# Side-chain replacements in a minibinder against a DUF6036 domain-containing protein

The target is a DUF6036 domain-containing protein from the FCB group of bacteria, and the sequence used may be a single domain of it. Its site combines an exposed β-strand, loops rich in hydrophobic residues and an acidic stretch of helix.

Target sequence: MGNIFNDDFQDFLKSFNECDVEYILVGGYSVILHGYSRTTGDMDIWVRKTKGNYQKIANAFEQFGMPLFDMTEENFLSNPAFDVFTFGRVPVSIDLITKLKGLEFDKAYQNAADYVVEGLKIRLIHYKDLIKAKKAAGRPRDINDIENLENSSD

Starting binder, 63 residues: QEREYYLEESEKRAKEIEKKYPDVFGENPENYSISELKSRAKDEEERRAVREWFFTGFRAYKQ

Here is the predicted structure of the unmutated complex.
């Protein structure tokens, strides 16, 4: 029965919430929260790509006790070589994502909802947007996730 | 090129942390789970060190 997020992930999300970071939980944890129980390793967080949100993220990293490394403002906002910034080691890492194929952040953020998991507030991607993102990605795990999510709701 | 620089810096920082807390990390910390490393930490300072070591695995890329 424990929380599906490990202690480091919980503290990270708590710091994001306290610093008012604009984010949406996506990926494997969002699949679990939408009702398909499976293993996952990485915590995938889609963040708004703006200067204001970068400042909030930087504040949250300071609160959490992490350096930004080379996730500088320029690399986050303006470097076309990067749209994912990963912190951690296999099997657990945190991915900050600035683009998702097939979706726009503003609309997805309006669709998203706050869930509370063991006292932790999480901004969760809307079910329809999760399916859309998985279809756009189209990898075998994404297809499997769609099938299991849609079959469970039957 | 930037990816290569970030990896080297991450590895250097990881080694610095390992040397500062040898009773926690030992010789080959990559051979142990992070849960096992956390269980070796005797206080909050060492627990934070395990967290920091874990997060030195920085990477950046384009999907």
């Amino acid at each position: 029965m424990g929380n599906i997020f490990n202690d480091d992930f919980q503290d990270f999300l708590k710091s994001f919430n306290e610093c008012d970071v604009e984010y949406i939980l996506v990926g494997g944890y969002s699949v679990i929260l939408h009702g398909y129980s499976r293993t996952t390793g990485d915590m995938d967080i889609w963040v708004r790509k703006t200067k204001g949100n970068y400042q909030k993220i930087a504040n949250a990293f300071e609160q959490f006790g992490m350096p930004l490394f080379d996730m500088t403002e320029e690399n986050f906002l303006s470097n076309p070589a990067f749209d994912v910034f990963t912190f951690g080691r296999v099997p657990v890492s945190i991915d900050l994502i600035t683009k998702l194929k097939g979706l726009e952040f503003d609309k997805a953020y309006q669709n998203a909802a706050d869930y509370v998991v063991e006292g932790l507030k999480i901004r969760l991607i809307h079910y329809k947007d999760l399916i859309k993102a998985k279809k756009a990605a189209g990898r075998p795990r994404d297809i499997n996730d769609i099938e299991n999510l849609e079959n469970s709701s039957d | 090129q930037e990816r290569e620089y970030y990896l080297e810096e991450s590895e250097k920082r990881a080694k610095e942390i390992e040397k500062k807390y040898p009773d926690v990390f030992g010789e080959n910390p990559e051979n142990y789970s992070i849960s096992e490393l956390k269980s070796r930490a005797k206080d909050e300072e060492e627990r934070r060190a395990v967290r920091e070591w874990f997060f030195t695995g920085f990477r950046a890329y384009k999907q």

The binder's C-terminal strand pairs with target D83 to G88, while its helices face target D8, D11 and the segment from F64 to F69. All structures and changes in binding described here come from computation, not experiment. Each mutant is compared with the reference, the best design up to that point.

## R13G and W53T

As a result of R13G and W53T, much of the predicted affinity is lost. In the reference, binder R13 rests on target F69 and binder W53 on target R89. The mutant cannot be placed reliably, so its contacts are unknown, though both replacements remove bulk and glycine may also destabilize the first helix.

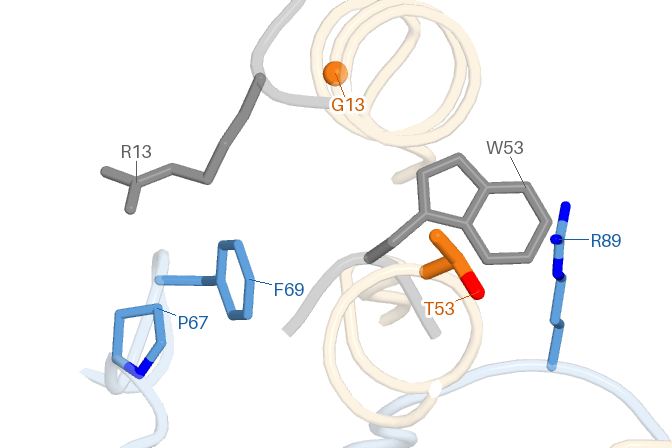
W53T and R13G near target P67, F69 and R89, with old side chains gray, new ones orange and target residues blue. Only one of the repeated predictions is pictured each time, with dashes for its possible hydrogen bonds; the description keeps to bonds found in a majority of the models.

## F55Y, G57T, R59Q and Q63M

In the F55Y/G57T/R59Q/Q63M variant, the binder's predicted hold is weaker. Binder Y55 hydrogen-bonds to target D8 but lacks the phenylalanine's contacts with target F64 and F87, so a hydroxyl may suit this hydrophobic pocket poorly. Binder T57 adds packing on target G88, Q59 stops packing on target T86, and M63 loses the hydrogen bond to target K99. The individual effects cannot be separated.

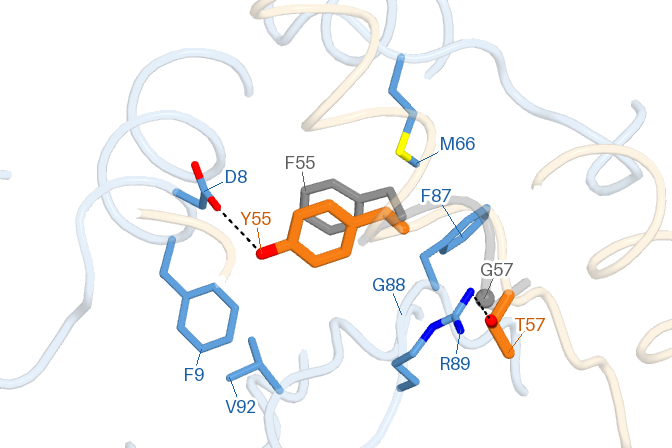
F55Y and G57T beside target D8, M66, F87 and G88.

## Y6H

Once Y6H is introduced, the binder is predicted to be neither tighter nor weaker. The smaller ring leaves target D70 but still meets target F82, apparently at little cost. The reference stands.

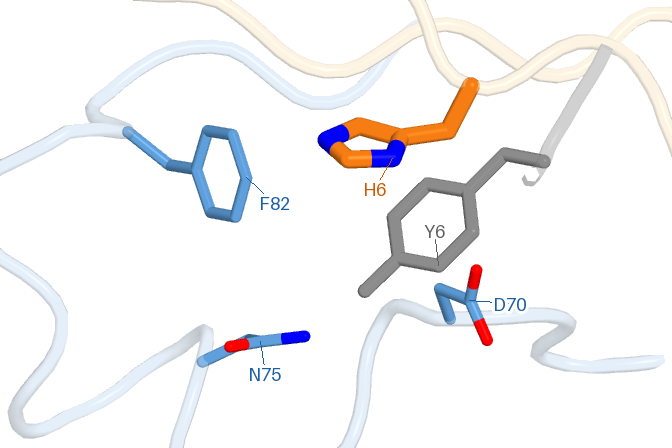
Y6H with target D70, N75 and F82.

## T56L and Q63L

Once T56L and Q63L are made, the binder is expected to bind more loosely, and its position becomes uncertain. Binder T56 hydrogen-bonds to target R89 in the reference, and binder Q63 to the backbone of target K99. Leucine's side chain can form neither bond, although its shape could equally be at fault.

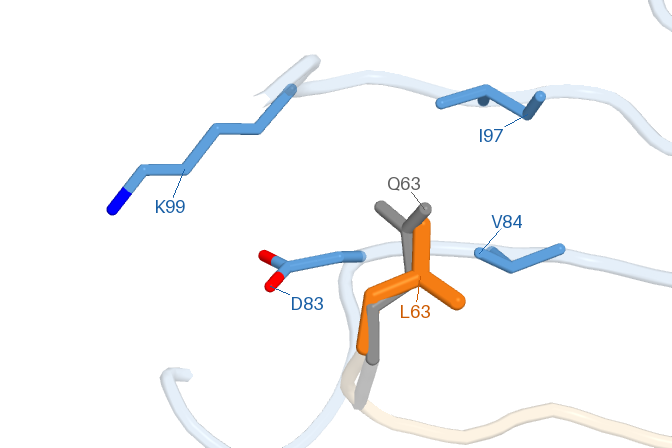
Q63L near target D83, V84 and K99.

## R59A and Y61D

With R59A and Y61D, the modelled hold is essentially unchanged, and the reference is kept. Packing on target T86 and V84 disappears, but both binder positions retain their backbone hydrogen bonds. This part of the strand seems to depend more on its main chain than on its side chains.

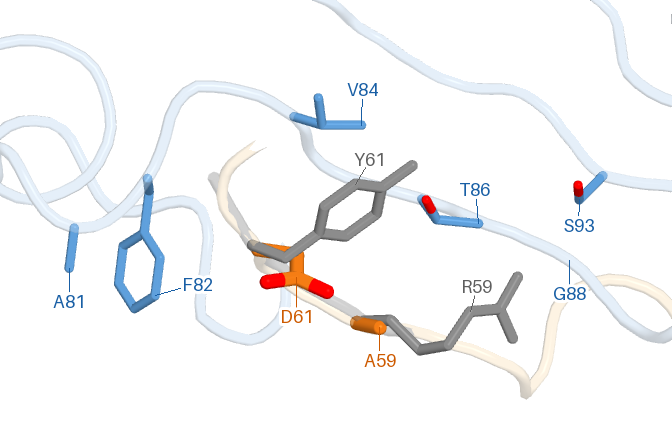
Y61D and R59A alongside target V84 and T86.

## R13K, K38L, G57S and Q63V

As a result of R13K, K38L, G57S and Q63V, predicted affinity falls sharply. No dependable binding arrangement emerges. Leucine cannot reproduce binder K38's salt bridge with target D8, nor valine the glutamine's bond to target K99, but the replacements facing target F69 and G88 may also contribute.

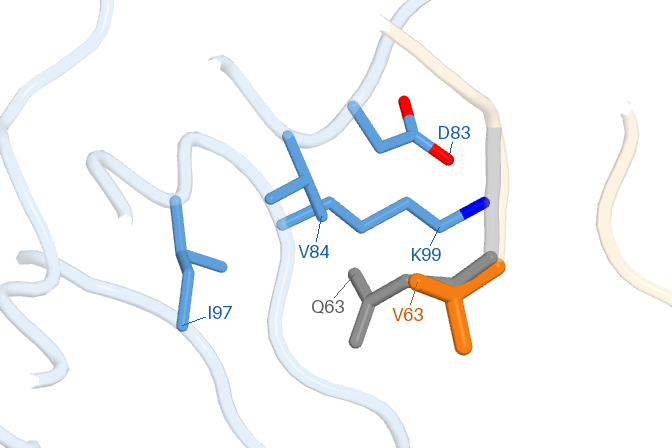
Q63V near target D83, V84 and K99.

## R13Y and Y61R

In the R13Y/Y61R variant, the computed hold is stronger, and this mutant becomes the reference. Binder Y13 covers target P67 as well as F69, and binder S10 also comes against that phenylalanine. Binder R61 preserves the strand pairing and the packing on target V84. Aromatic rings stack well on proline, but the arginine may share the credit, perhaps by complementing nearby acidic residues.

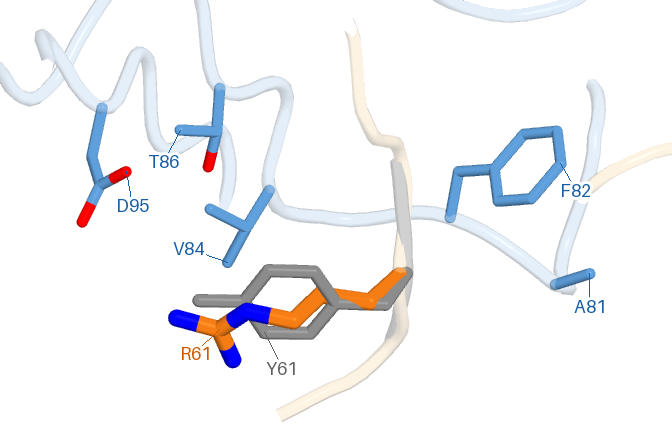
Y61R beside target V84, T86 and D95.

## Y13V and E52K

Once Y13V and E52K are introduced, the binder becomes neither tighter nor weaker in the prediction, so neither is retained. Binder V13 keeps target F69 but gives up P67, which binder K52 now packs against. Either one contact compensates for the other or covering the proline matters little.

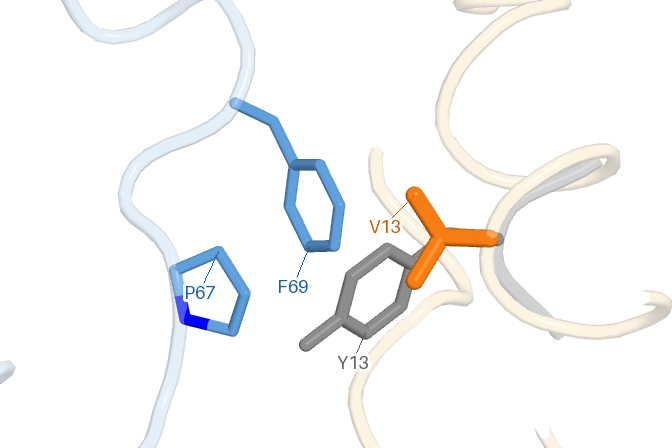
Y13V facing target P67 and F69.

## F55A and R59Y

Once F55A and R59Y are made, the binder is predicted to bind far more loosely. Binder F55 fills a pocket lined by target F9, F64, M66, F87, V92 and I94; of these, alanine reaches only M66. Binder R51 also stops packing on target D8 and D11, and Y59 lacks the arginine's bond to the backbone of target G88. The emptied pocket is the likeliest cause.

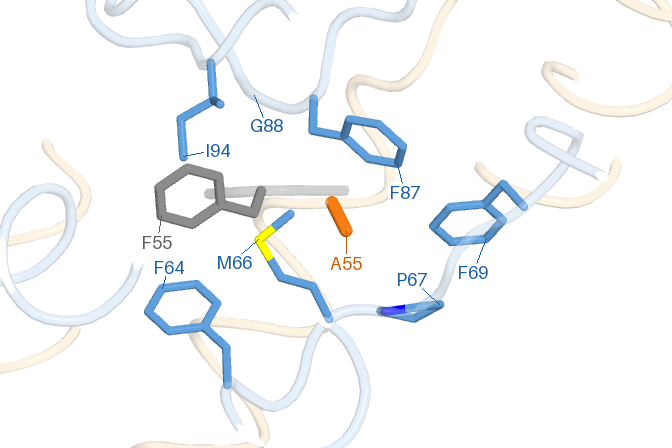
F55A among target F64, M66, F87 and I94.

## F54Y and F55T

With F54Y and F55T, the predicted hold loosens. Binder T55 keeps its backbone bond to target G88 but packs only on M66, while binder Y54 retains target V92 and loses R89. Threonine is probably too small and polar for the pocket.

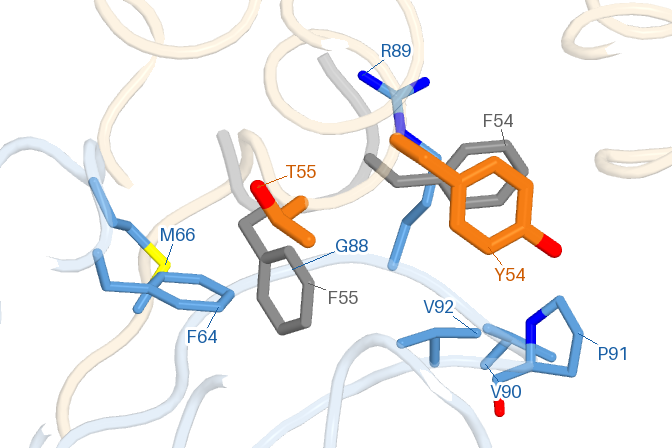
F55T and F54Y near target M66, G88, R89 and V92.

## K38E and R61E

As a result of K38E and R61E, computed affinity is lost. Binder E38 puts a negative charge beside target D8, where lysine forms a salt bridge, and binder E61 no longer packs on target V84. Since aspartate at 61 is tolerated alongside R59A, repulsion at 38 is the more plausible explanation.

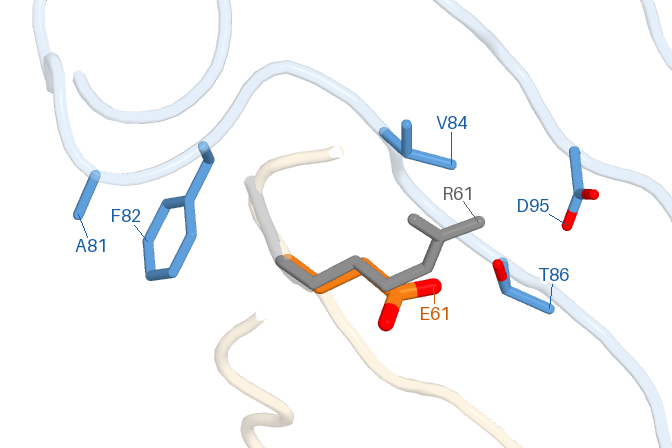
R61E beside target V84, T86 and D95.

## F54Y and G57Q

In the F54Y/G57Q variant, the binder's hold is predicted to be stronger, making this the new reference. Binder Y54 keeps the phenylalanine's contacts with target R89 and V92. Binder Q57 maintains the backbone bond to target G88 and adds packing on R89, although binder T56 loses its bond to that arginine. Neither replacement is isolated, but the gain suggests that F55T accounts for the earlier loss with F54Y.

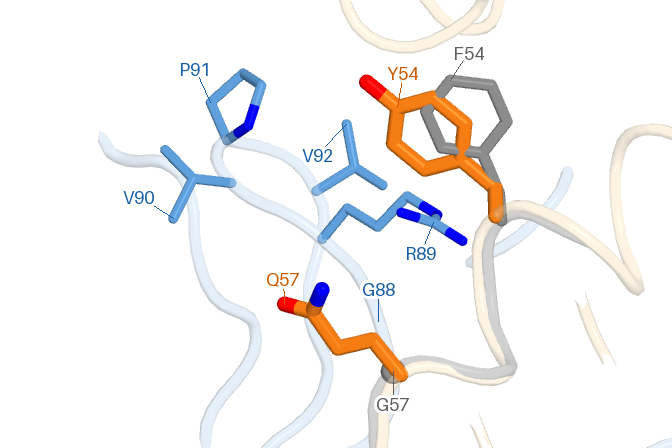
F54Y and G57Q around target G88, R89 and V92.

## F58M

Once F58M is introduced, the binder becomes weaker in the model. Methionine still touches target D70, M71, F85 and F87 but loses F69. As this replacement is made alone, the loss belongs to binder position 58, where a flat, rigid ring probably fits among the target's phenylalanines better than a flexible chain.

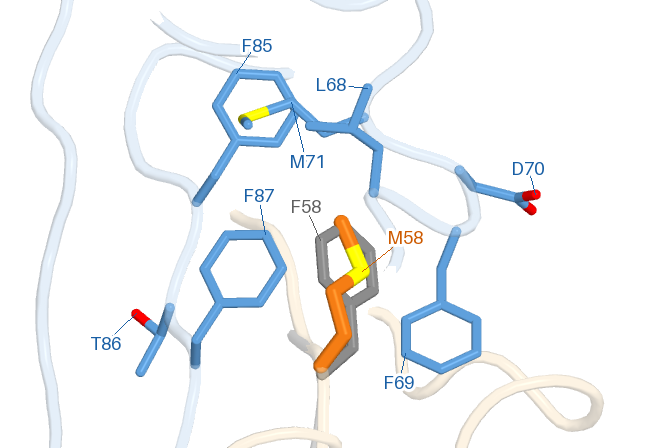
F58M among target F69, M71, F85 and F87.

## S10A and E52K

Once S10A and E52K are made, the binder is expected to bind much more loosely. Binder A10 still meets target F69, and binder K52 rests on target G65. The N-terminus shifts, with binder Y5 leaving target D70 and F82 while binder R3 and Y6 engage D70. E52K is tolerated alongside Y13V, which casts suspicion on S10A, but the contacts do not explain so large a loss.

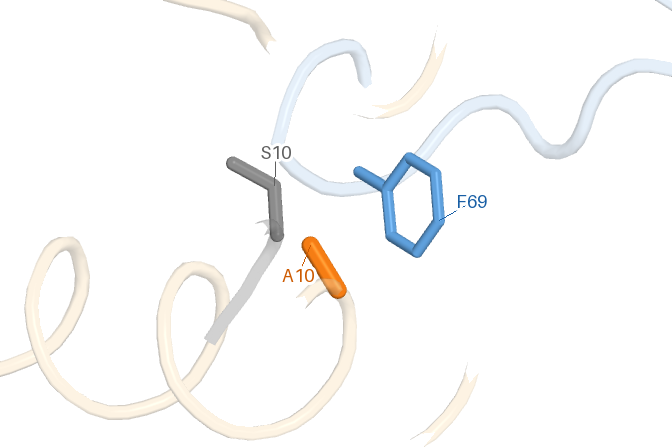
S10A next to target F69.

## R51K and K62F

With R51K and K62F, the modelled hold loosens. Binder R51 forms salt bridges with target D8 and D11, and lysine makes neither, perhaps because it lacks arginine's reach and forked tip. Binder F62 packs on target A81 and F82 but gives up hydrogen bonds to the backbone of P80 and A81. Either loss could matter.

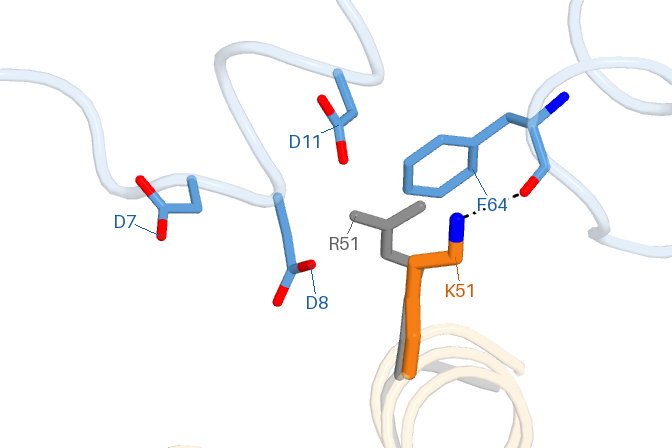
R51K facing target D8, D11 and F64.

## E8K, E9L, E46Q and T56A

As a result of E8K, E9L, E46Q and T56A, predicted affinity is gained, and all are carried forward. Binder A56 packs on target F69 as threonine does, L9 only grazes target D70, and K8 and Q46 have no stable partner. Binder Y6 takes over from Y5 at target D70 and F82. The contacts offer no clear explanation, though removing glutamates may ease repulsion from the target's acidic residues.

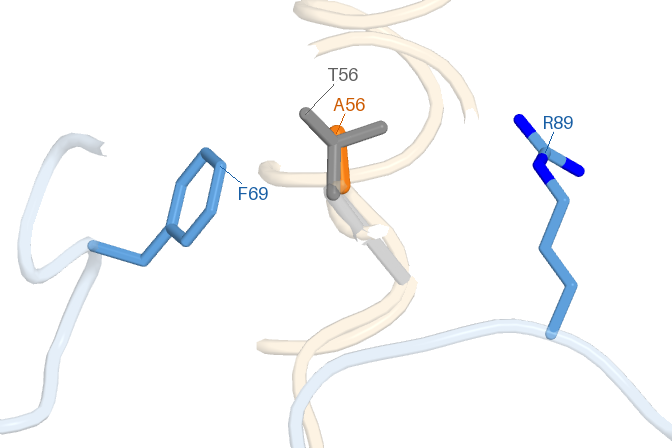
T56A with target F69 and R89.

## L7S

In the L7S variant, the computed hold is stronger, and the reference is updated. The binder's leucine has no lasting target contact, whereas serine hydrogen-bonds to target D70. Binder Y5 also returns to target D70 and F82 in place of Y6. The gain belongs to this lone replacement, whose small hydroxyl group plausibly anchors the loop at the carboxylate.

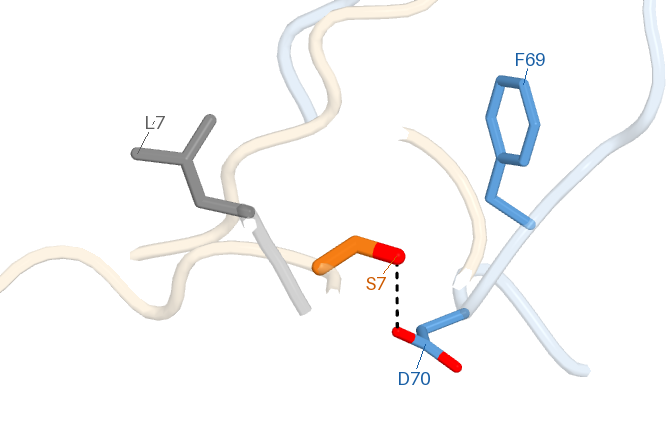
L7S beside target F69 and D70.

## E52L, F55M, A60V and Q63F

Once E52L, F55M, A60V and Q63F are introduced, the binder is predicted to be weaker. Binder L52 and V60 keep their predecessors' partners. Binder M55 stays in the pocket but trades target D8 and F9 for F64 and V92, and binder F63 exchanges the bond to target K99 for packing on L100. Binder W53 also leaves target R89. The new hydrophobic contacts apparently fail to offset these losses.

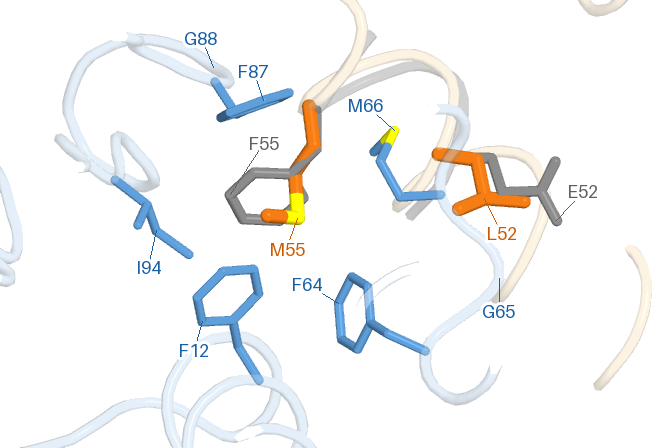
F55M and E52L near target F64, M66, F87 and I94.

## A56V and R61F

Once A56V and R61F are made, the binder is expected to bind more loosely, so the reference stands. Both positions keep their contacts, with target F69 and with target D83 and V84 respectively, although binder R59 loses its bond to target G88. Crowding at 56 or lost charge at 61 is possible, but the contacts do not decide between them.

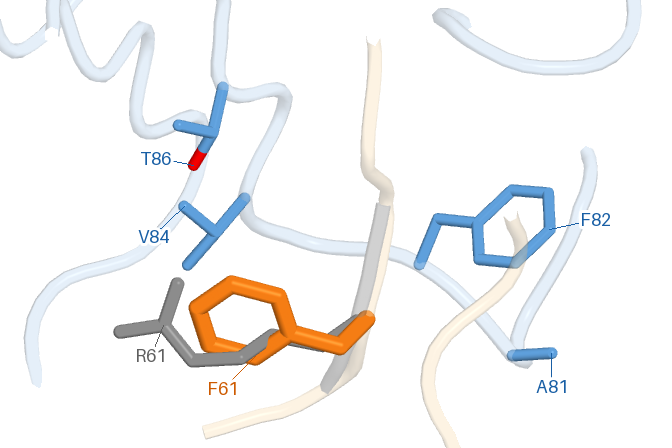
R61F alongside target F82, V84 and T86.

## The final design

The best design is the L7S mutant, which also carries E8K, E9L, R13Y, E46Q, F54Y, T56A, G57Q and Y61R. It is predicted to bind far more tightly than the starting binder, with a confidently modelled interface.

Final sequence: QEREYYSKLSEKYAKEIEKKYPDVFGENPENYSISELKSRAKDEEQRRAVREWYFAQFRARKQ

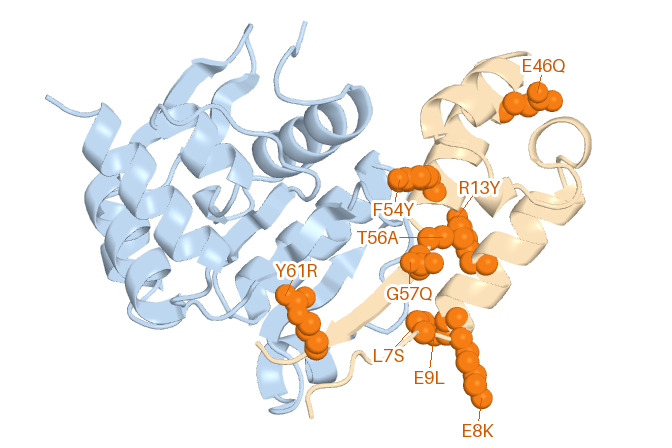
The final complex, with the target pale blue, the binder pale orange and side chains that differ from the start as orange spheres.

## What the target wants from a binder

The predictions favor a strand at binder positions 57 to 61 that pairs with the target's backbone, together with phenylalanines at 55 and 58. The evidence for 58 is direct. Position 55 is never changed alone, but every mutant with an alternative there fares worse.

Around this core, the models favor binder K38 and R51 opposite target D8 and D11, and W53, Y54 and Q57 around target R89. Target F69 suits a covering of binder L9, S10, Y13 and A56, and target D70 a small hydrogen-bond donor at binder position 7. Arginine at 61 and glutamine at 63 are the preferred choices along the strand's end, although most of these preferences rest on combined replacements.

The predictions argue against shrinking the buried phenylalanines, placing negative charge near target D8, enlarging position 56, and trading the polar contacts at 62 and 63 for hydrophobic bulk.